Client: Here are the two sequences. The target is a DUF2591 domain-containing protein from Chelatococcus reniformis, possibly one domain of it: MTSDPQALRATVEASRGPLDDETLGRVICAIMGVEFSRAPAWGSDKQIAVYGQHDSTPVWHGPRHLAPDVSIDAAVGLVERGRPGWRWVVDSDGMAALWSTDETGYAAGEEPCTSPALALIAALLRAKEAEHDA
The starting binder is a 69-residue minibinder: SKELTPEDKKISYKFKAVLLIVRAAGSEFMTEKRKKDVEKLVKKYEKVVEKYGLDAKEEIEEVKKELAN
Where does the binder sit?

Consultant: On a patch built from target strands and the loops between them. The strands supply Val89, Asp91, Gly94 to Ser100 and Thr104 to Tyr106; the loops add Thr101 and Ala108 to Pro112. So the patch mixes nonpolar side chains, two large aromatic rings (Trp99 and Tyr106) and acidic residues such as Glu110, with Glu103 close by. The binder covers it with helix 1, the loop after it and the start of helix 2. Every verdict on binding here is a prediction drawn from a modelled interface, and the structures are computed too; nothing is measured.

Client: Start with K33R, at the beginning of helix 2. True or false: this design would outperform the starting one?

Consultant: Binder Lys33 lies against target Glu103, a pairing of opposite charges. False; the two are predicted to tie, so the start remains the best design so far. Arg33 keeps the same neighbour. The likely reason is that the change preserves the positive charge.

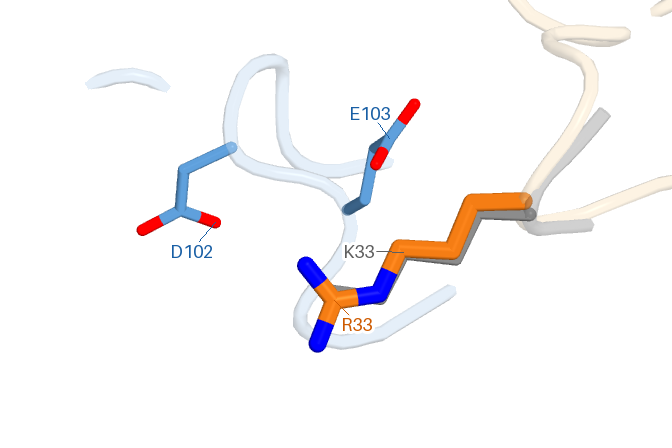
K33R, with the old side chain in gray, the new one in orange and target residues Asp102 and Glu103 in blue. Dashes in these pictures mark polar contacts in a single prediction; the text counts only contacts that most of the models share.

Client: Next, a double change, L20P/R34Q. What is its effect on affinity?

Consultant: Binder Leu20, in helix 1, reaches target Asp91, Met95, Ala96 and Ala97. Arg34, in helix 2, hydrogen-bonds to the backbone of Ser100 and lies against Glu103. Predicted affinity falls sharply, and the start stays in place. The model no longer places the binder reliably, so there are no new contacts to read. Proline commonly disrupts the middle of a helix, which makes L20P a suspect, but this design alone can't separate the two changes.

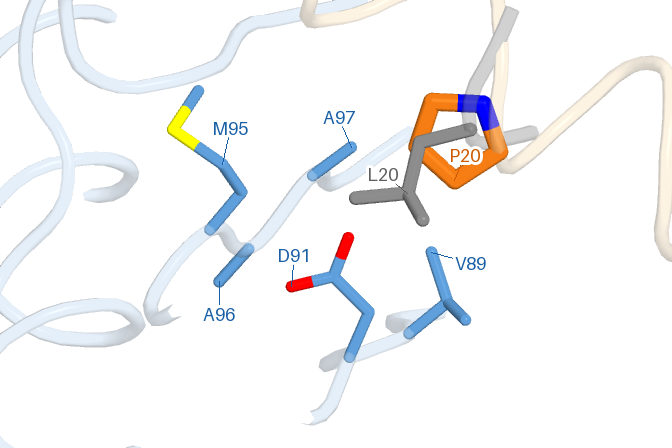
L20P, laid onto the earlier design's pose, beside target residues Val89, Asp91, Met95, Ala96 and Ala97.

Client: Now I21E, one position along in helix 1. Does it bind less well than the best design so far?

Consultant: Binder Ile21 nestles among target Ala97, Trp99 and Tyr106. Yes, much less well, by prediction, and the start is kept. Again the model gives no dependable placement. The likely problem is a negative charge where the surroundings are mostly nonpolar and aromatic.

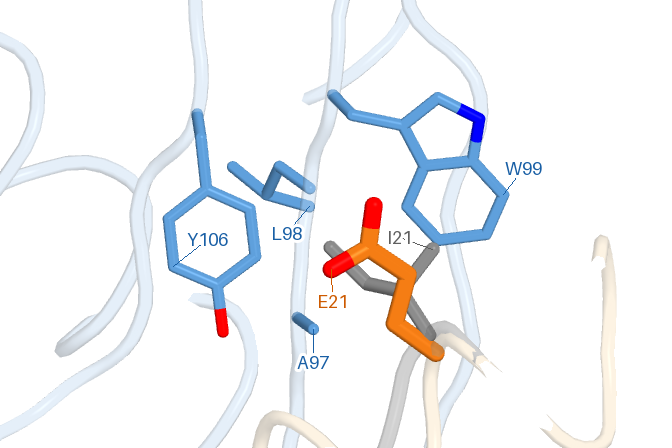
I21E, beside target residues Ala97, Leu98, Trp99 and Tyr106.

Client: Try the opposite charge there, I21R. Is it likely to gain or lose affinity?

Consultant: The residue being replaced is the same Ile21, with the same three target neighbours. It is likely to lose affinity, and the predicted loss is large, so the start still stands. This pose is unreliable too. Since Glu and Arg both fail here in the predictions, the trouble is probably charge itself in a nonpolar pocket, rather than its sign.

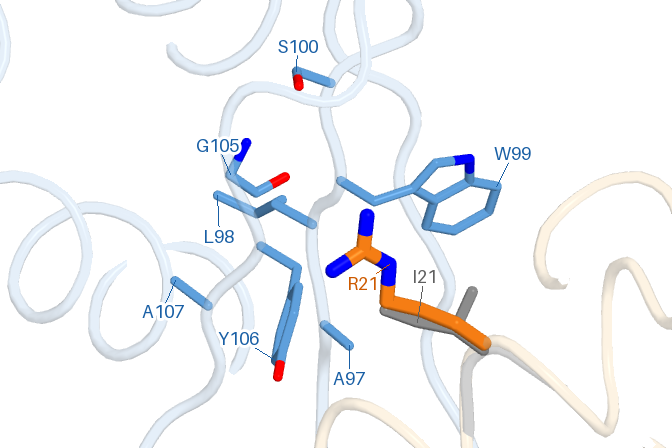
I21R, laid onto the earlier design's pose, beside target residues Ala97, Leu98, Trp99, Ser100, Gly105, Tyr106 and Ala107.

Client: Then A25M, in the loop after helix 1. True or false: it makes a weaker binder?

Consultant: Binder Ala25 is a small residue resting against target Trp99. True; it is predicted to be weaker, and the start is retained. Met25 still touches Trp99. Elsewhere, binder Lys14 gains contact with Tyr106 and Ala17 with Ala107, while Thr31 no longer lies against Glu103. The contacts don't settle the matter. Met is much bulkier than Ala, so crowding is possible.

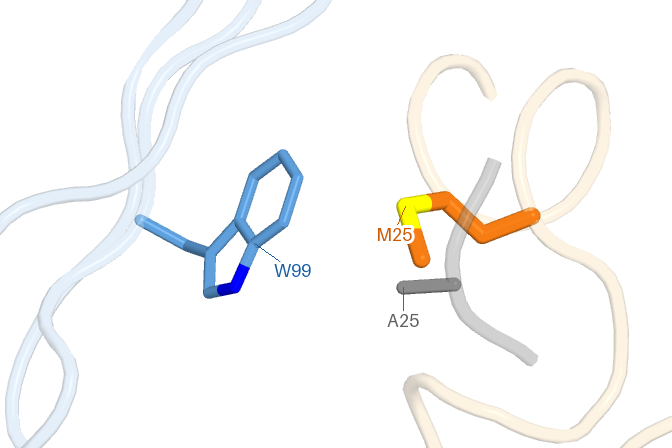
A25M, beside target residue Trp99.

Client: K14R, in helix 1. True or false: this design would outperform the best so far?

Consultant: Binder Lys14 makes only a glancing contact with target Tyr106. False; a tie is predicted, and the start holds its place. Arg14 touches the same ring just as lightly. Swapping one positive side chain for another at a marginal contact probably changes little.

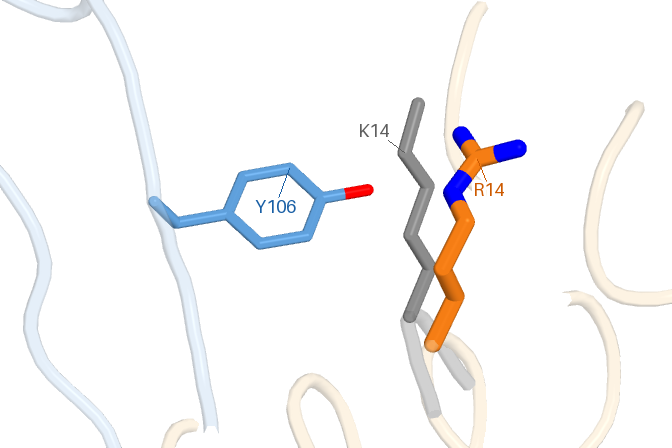
K14R, beside target residue Tyr106.

Client: Take R34Q by itself. How does it affect affinity?

Consultant: Binder Arg34 hydrogen-bonds to the backbone of target Ser100 and lies against Glu103. No discernible effect on affinity is predicted, so the start is not replaced. The binder shifts: Gln34 hydrogen-bonds to the backbone of Thr104 and meets Tyr106. Tyr13 picks up Met95, Gly109 and the backbone of Glu111 but leaves Arg126; Val18 loses Tyr106 and Leu20 loses Ala97. Gln is uncharged but polar, so it can still hydrogen-bond, which may be why the change is tolerated. It also suggests that L20P did most of the damage in the earlier double change.

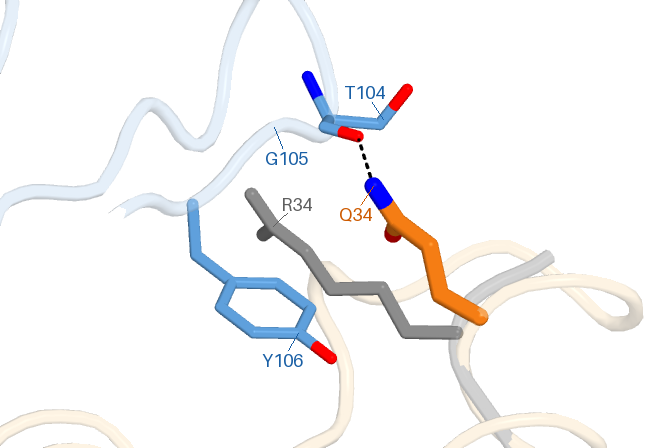
R34Q, with the old binder laid onto the new pose, beside target residues Thr104, Gly105 and Tyr106.

Client: F29L, in the loop between the helices. Does it bind less well than the best design so far?

Consultant: Binder Phe29 sets its ring against target Trp99 and Tyr106. Yes, it is predicted to bind less well, and the start stays. Leu29 finds no lasting contact with the target. Lys16 gains a hydrogen bond to the backbone of Glu110, Ala17 reaches Ala107 and Glu28 meets Trp99, but Leu20 leaves Asp91 and Thr31 loses Glu103 altogether. The likely reason is that Leu is smaller and has no aromatic ring to offer the two target rings.

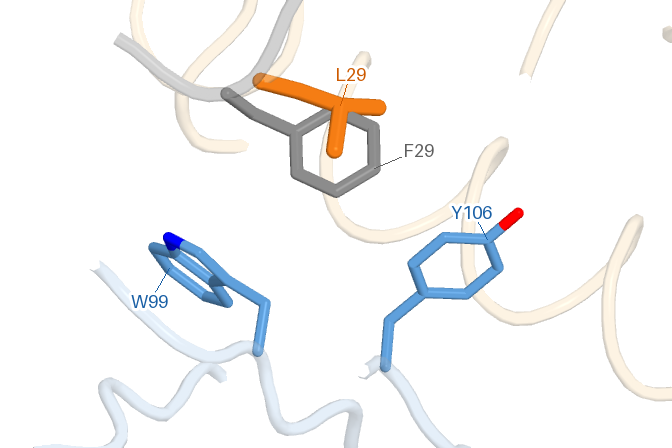
F29L, beside target residues Trp99 and Tyr106.

Client: V18W, in helix 1. Is affinity likely to be gained or lost?

Consultant: Binder Val18 lies against target Tyr106. Likely neither; affinity is predicted to hold, and the start remains the reference. Trp18 keeps Tyr106 and adds a hydrogen bond to it. Lys10 forms a salt bridge with Glu110 and Tyr13 reaches Met95, while Tyr13 leaves Arg126, Leu20 leaves Ala97 and Arg34 leaves Glu103. Gains and losses may roughly cancel.

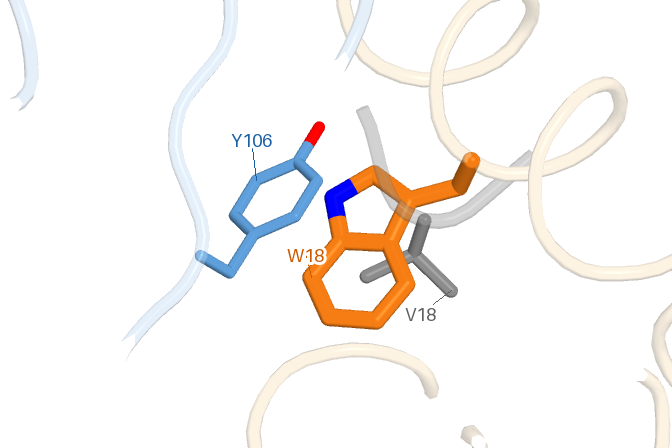
V18W, beside target residue Tyr106.

Client: Another pair, K14M/L20G, both in helix 1. True or false: it makes a weaker binder?

Consultant: Binder Lys14 only grazes target Tyr106, while Leu20 covers Asp91, Met95, Ala96 and Ala97. True; it is predicted to be far weaker, and the start is kept. The model offers no trustworthy pose. Glycine removes the whole nonpolar side chain at position 20, a plausible cause, but K14M is never tested alone, so the blame can't be assigned firmly.

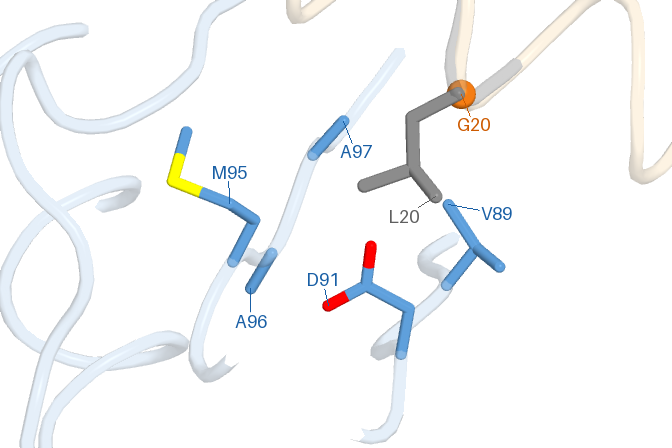
L20G, laid onto the earlier design's pose, beside target residues Val89, Asp91, Met95, Ala96 and Ala97.

Client: K9V, near the start of helix 1. True or false: it would outperform the best design so far?

Consultant: Binder Lys9 has no steady contact with the target. False; the two are predicted to tie, and the start stands. Val9 has no steady contact either, so the change probably falls outside the working interface.

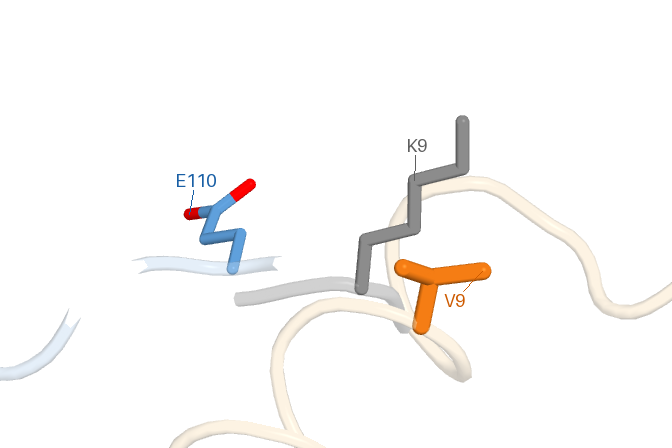
K9V, beside target residue Glu110.

Client: T31P, in the loop just before helix 2. What does it do to affinity?

Consultant: Binder Thr31 hydrogen-bonds to target Glu103 and lies against it. No discernible effect is predicted, and the start is still the best design so far. Pro31 makes no steady contact. Lys10 now meets Glu110, and Tyr13 meets Glu111 and Pro112 but leaves Arg126; Leu20 loses Ala97 and Arg34 loses Glu103. The Thr31 contact seems dispensable, perhaps because contacts elsewhere make up for it.

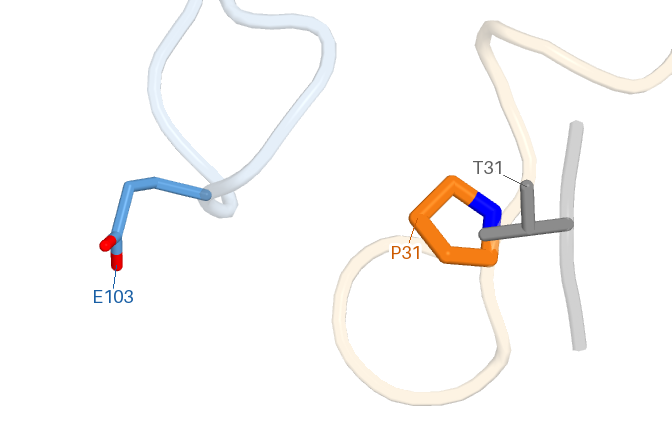
T31P, beside target residue Glu103.

Client: Y13E, in helix 1. Does it bind less well than the best design so far?

Consultant: Binder Tyr13 lies against target Glu110 and Arg126 and hydrogen-bonds to Arg126. No, it is predicted to bind just as well, though no better, so the start stays. Glu13 forms a salt bridge with Arg126 but also sits close to Glu110, which carries the same charge. That attraction and repulsion may offset each other.

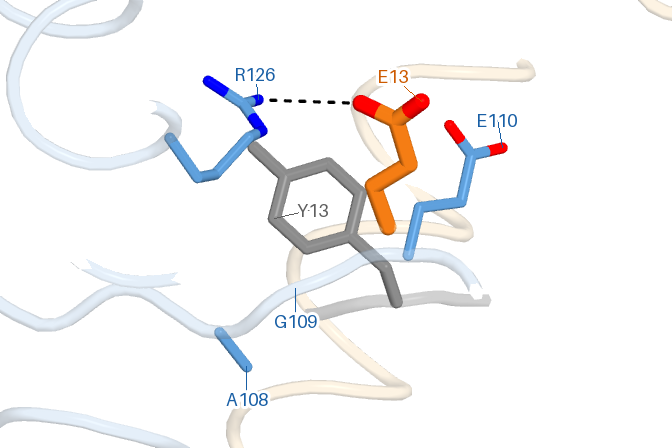
Y13E, beside target residues Ala108, Gly109, Glu110 and Arg126.

Client: Back to position 31 with T31N. Is it likely to gain or lose affinity?

Consultant: Binder Thr31 has the same hydrogen bond and contact with target Glu103 as before. It is likely to gain affinity, a plain improvement in the predictions. T31N is carried forward and becomes the best design so far. Asn31 hydrogen-bonds to the backbone of Glu103. Lys10 gains Glu110, and Tyr13 gains Met95 and Gly109; Tyr13 loses Arg126, Leu20 loses Ala97 and Lys33 loses Glu103. Asn's polar side chain suits the new hydrogen bond, but T31P gave up Glu103 at no predicted cost, so that bond may not be the whole story.

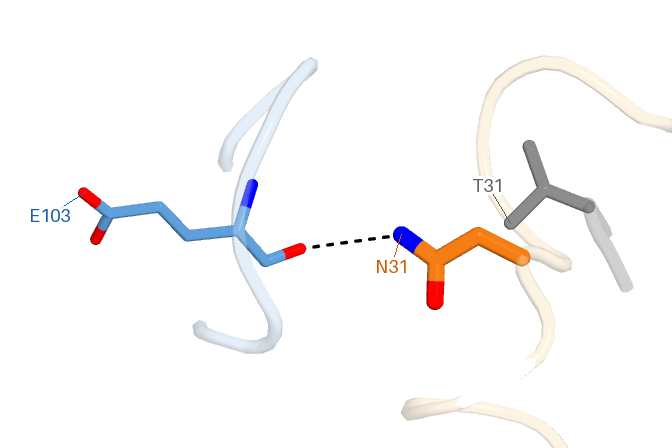
T31N, beside target residue Glu103.

Client: With T31N in place, consider R34P. True or false: it makes a weaker binder?

Consultant: In this design, binder Arg34 hydrogen-bonds to the backbone of target Ser100, Glu103, Thr104 and Gly105, and lies against Thr104 and Tyr106. False; it is predicted to be a plainly stronger binder. R34P joins T31N in the new best design so far. Pro34 keeps Thr104 and Tyr106 but none of the hydrogen bonds. Lys14 trades Tyr106 for a salt bridge with Glu110; Asn31 touches Thr104 but loses its bond to the Glu103 backbone, and Glu28 loses a salt bridge with Arg87. The contacts don't clearly explain the gain. Proline is often accepted near the start of a helix, which may help it fit here.

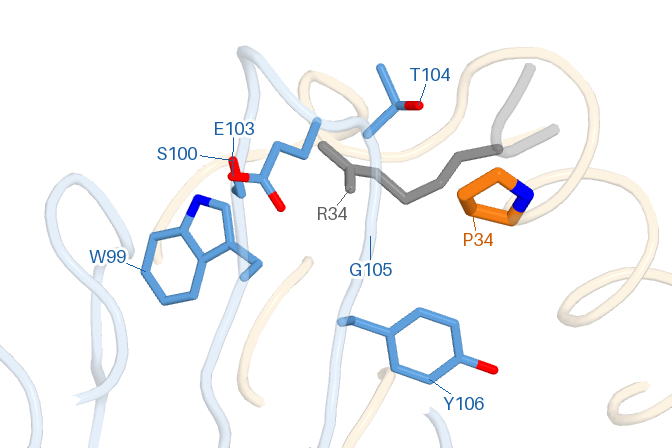
R34P, beside target residues Trp99, Ser100, Glu103, Thr104, Gly105 and Tyr106.

Client: On top of those two, K14G/A25G. True or false: it would outperform the best design so far?

Consultant: Binder Lys14 now holds a salt bridge with target Glu110, and Ala25 rests against Trp99. True; it is predicted to outperform it, again plainly, and both changes are carried forward. Neither glycine has a steady contact with the target, and Asn31 no longer touches Thr104. The contacts on show don't account for the gain, and since the two changes are only tried together, neither can claim it.

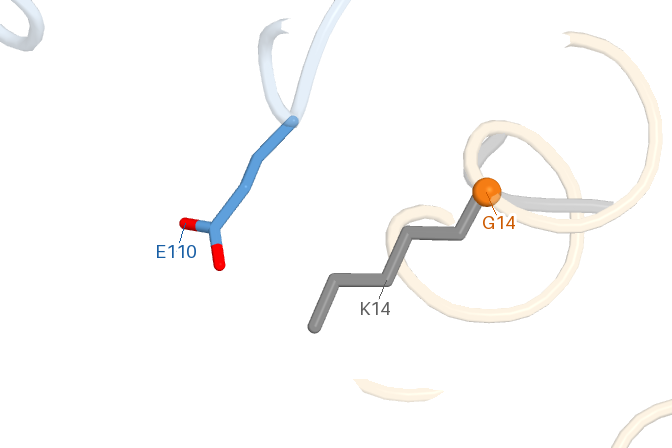
K14G, beside target residue Glu110.

Client: So which design comes out on top, and what does it look like?

Consultant: The one carrying K14G/A25G/T31N/R34P, predicted to bind far better than the start: SKELTPEDKKISYGFKAVLLIVRAGGSEFMNEKPKKDVEKLVKKYEKVVEKYGLDAKEEIEEVKKELAN
Its modelled interface is confident. Lys10 forms a salt bridge with target Glu110, and Tyr13 spans Met95 and Gly109 to Pro112. Lys16 and Leu20 meet Met95, with Leu20 and Ala24 against Val89. Ile21 and Phe29 share Trp99 and Tyr106, and Ile21 also reaches Ala97. Val18, Pro34 and Val38 surround Tyr106 too, and Pro34 touches Thr104.

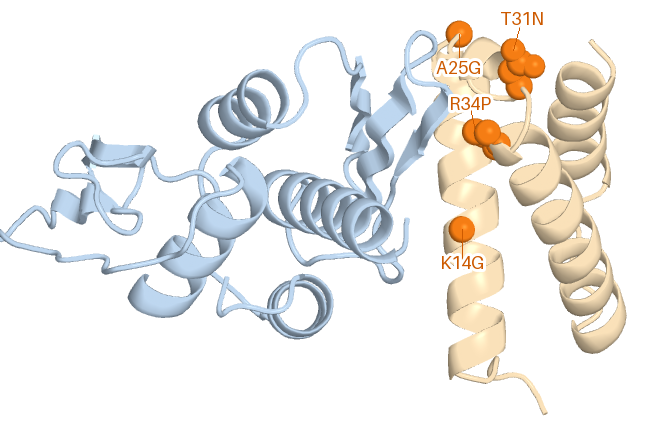
The whole final complex, with the target in pale blue, the binder in pale orange and the side chains that differ from the start as orange spheres.

Client: What, then, does this target want from a binder?

Consultant: The predictions favor a nonpolar core on helix 1, backed by an aromatic ring in the loop. Position 21 needs an uncharged, nonpolar side chain such as Ile; both charges tried there are predicted to be very costly. Position 20 appears to want Leu. Proline and glycine there both accompany large predicted losses, though each came with a second change, and only R34Q has been cleared on its own. Position 29 favors Phe over Leu, facing Trp99 and Tyr106. Position 18 accepts Val or Trp against Tyr106.

Around that core there is more freedom. Tyr and Glu are predicted to be equivalent at 13, as are Lys and Arg at 33 and at 14, and Lys and Val at 9. At 31, Asn is favored over Thr, while Pro merely matches Thr. At 34, Pro is favored over Arg once Asn31 is present, and Gln matched Arg in the original design. At 25, avoid the bulk of Met; Gly is promising there, but only as tested together with Gly14. Above all, avoid placing charge in the nonpolar center, and don't assume that more hydrogen bonds mean a better predicted binder: R34P gives up several and still comes out ahead.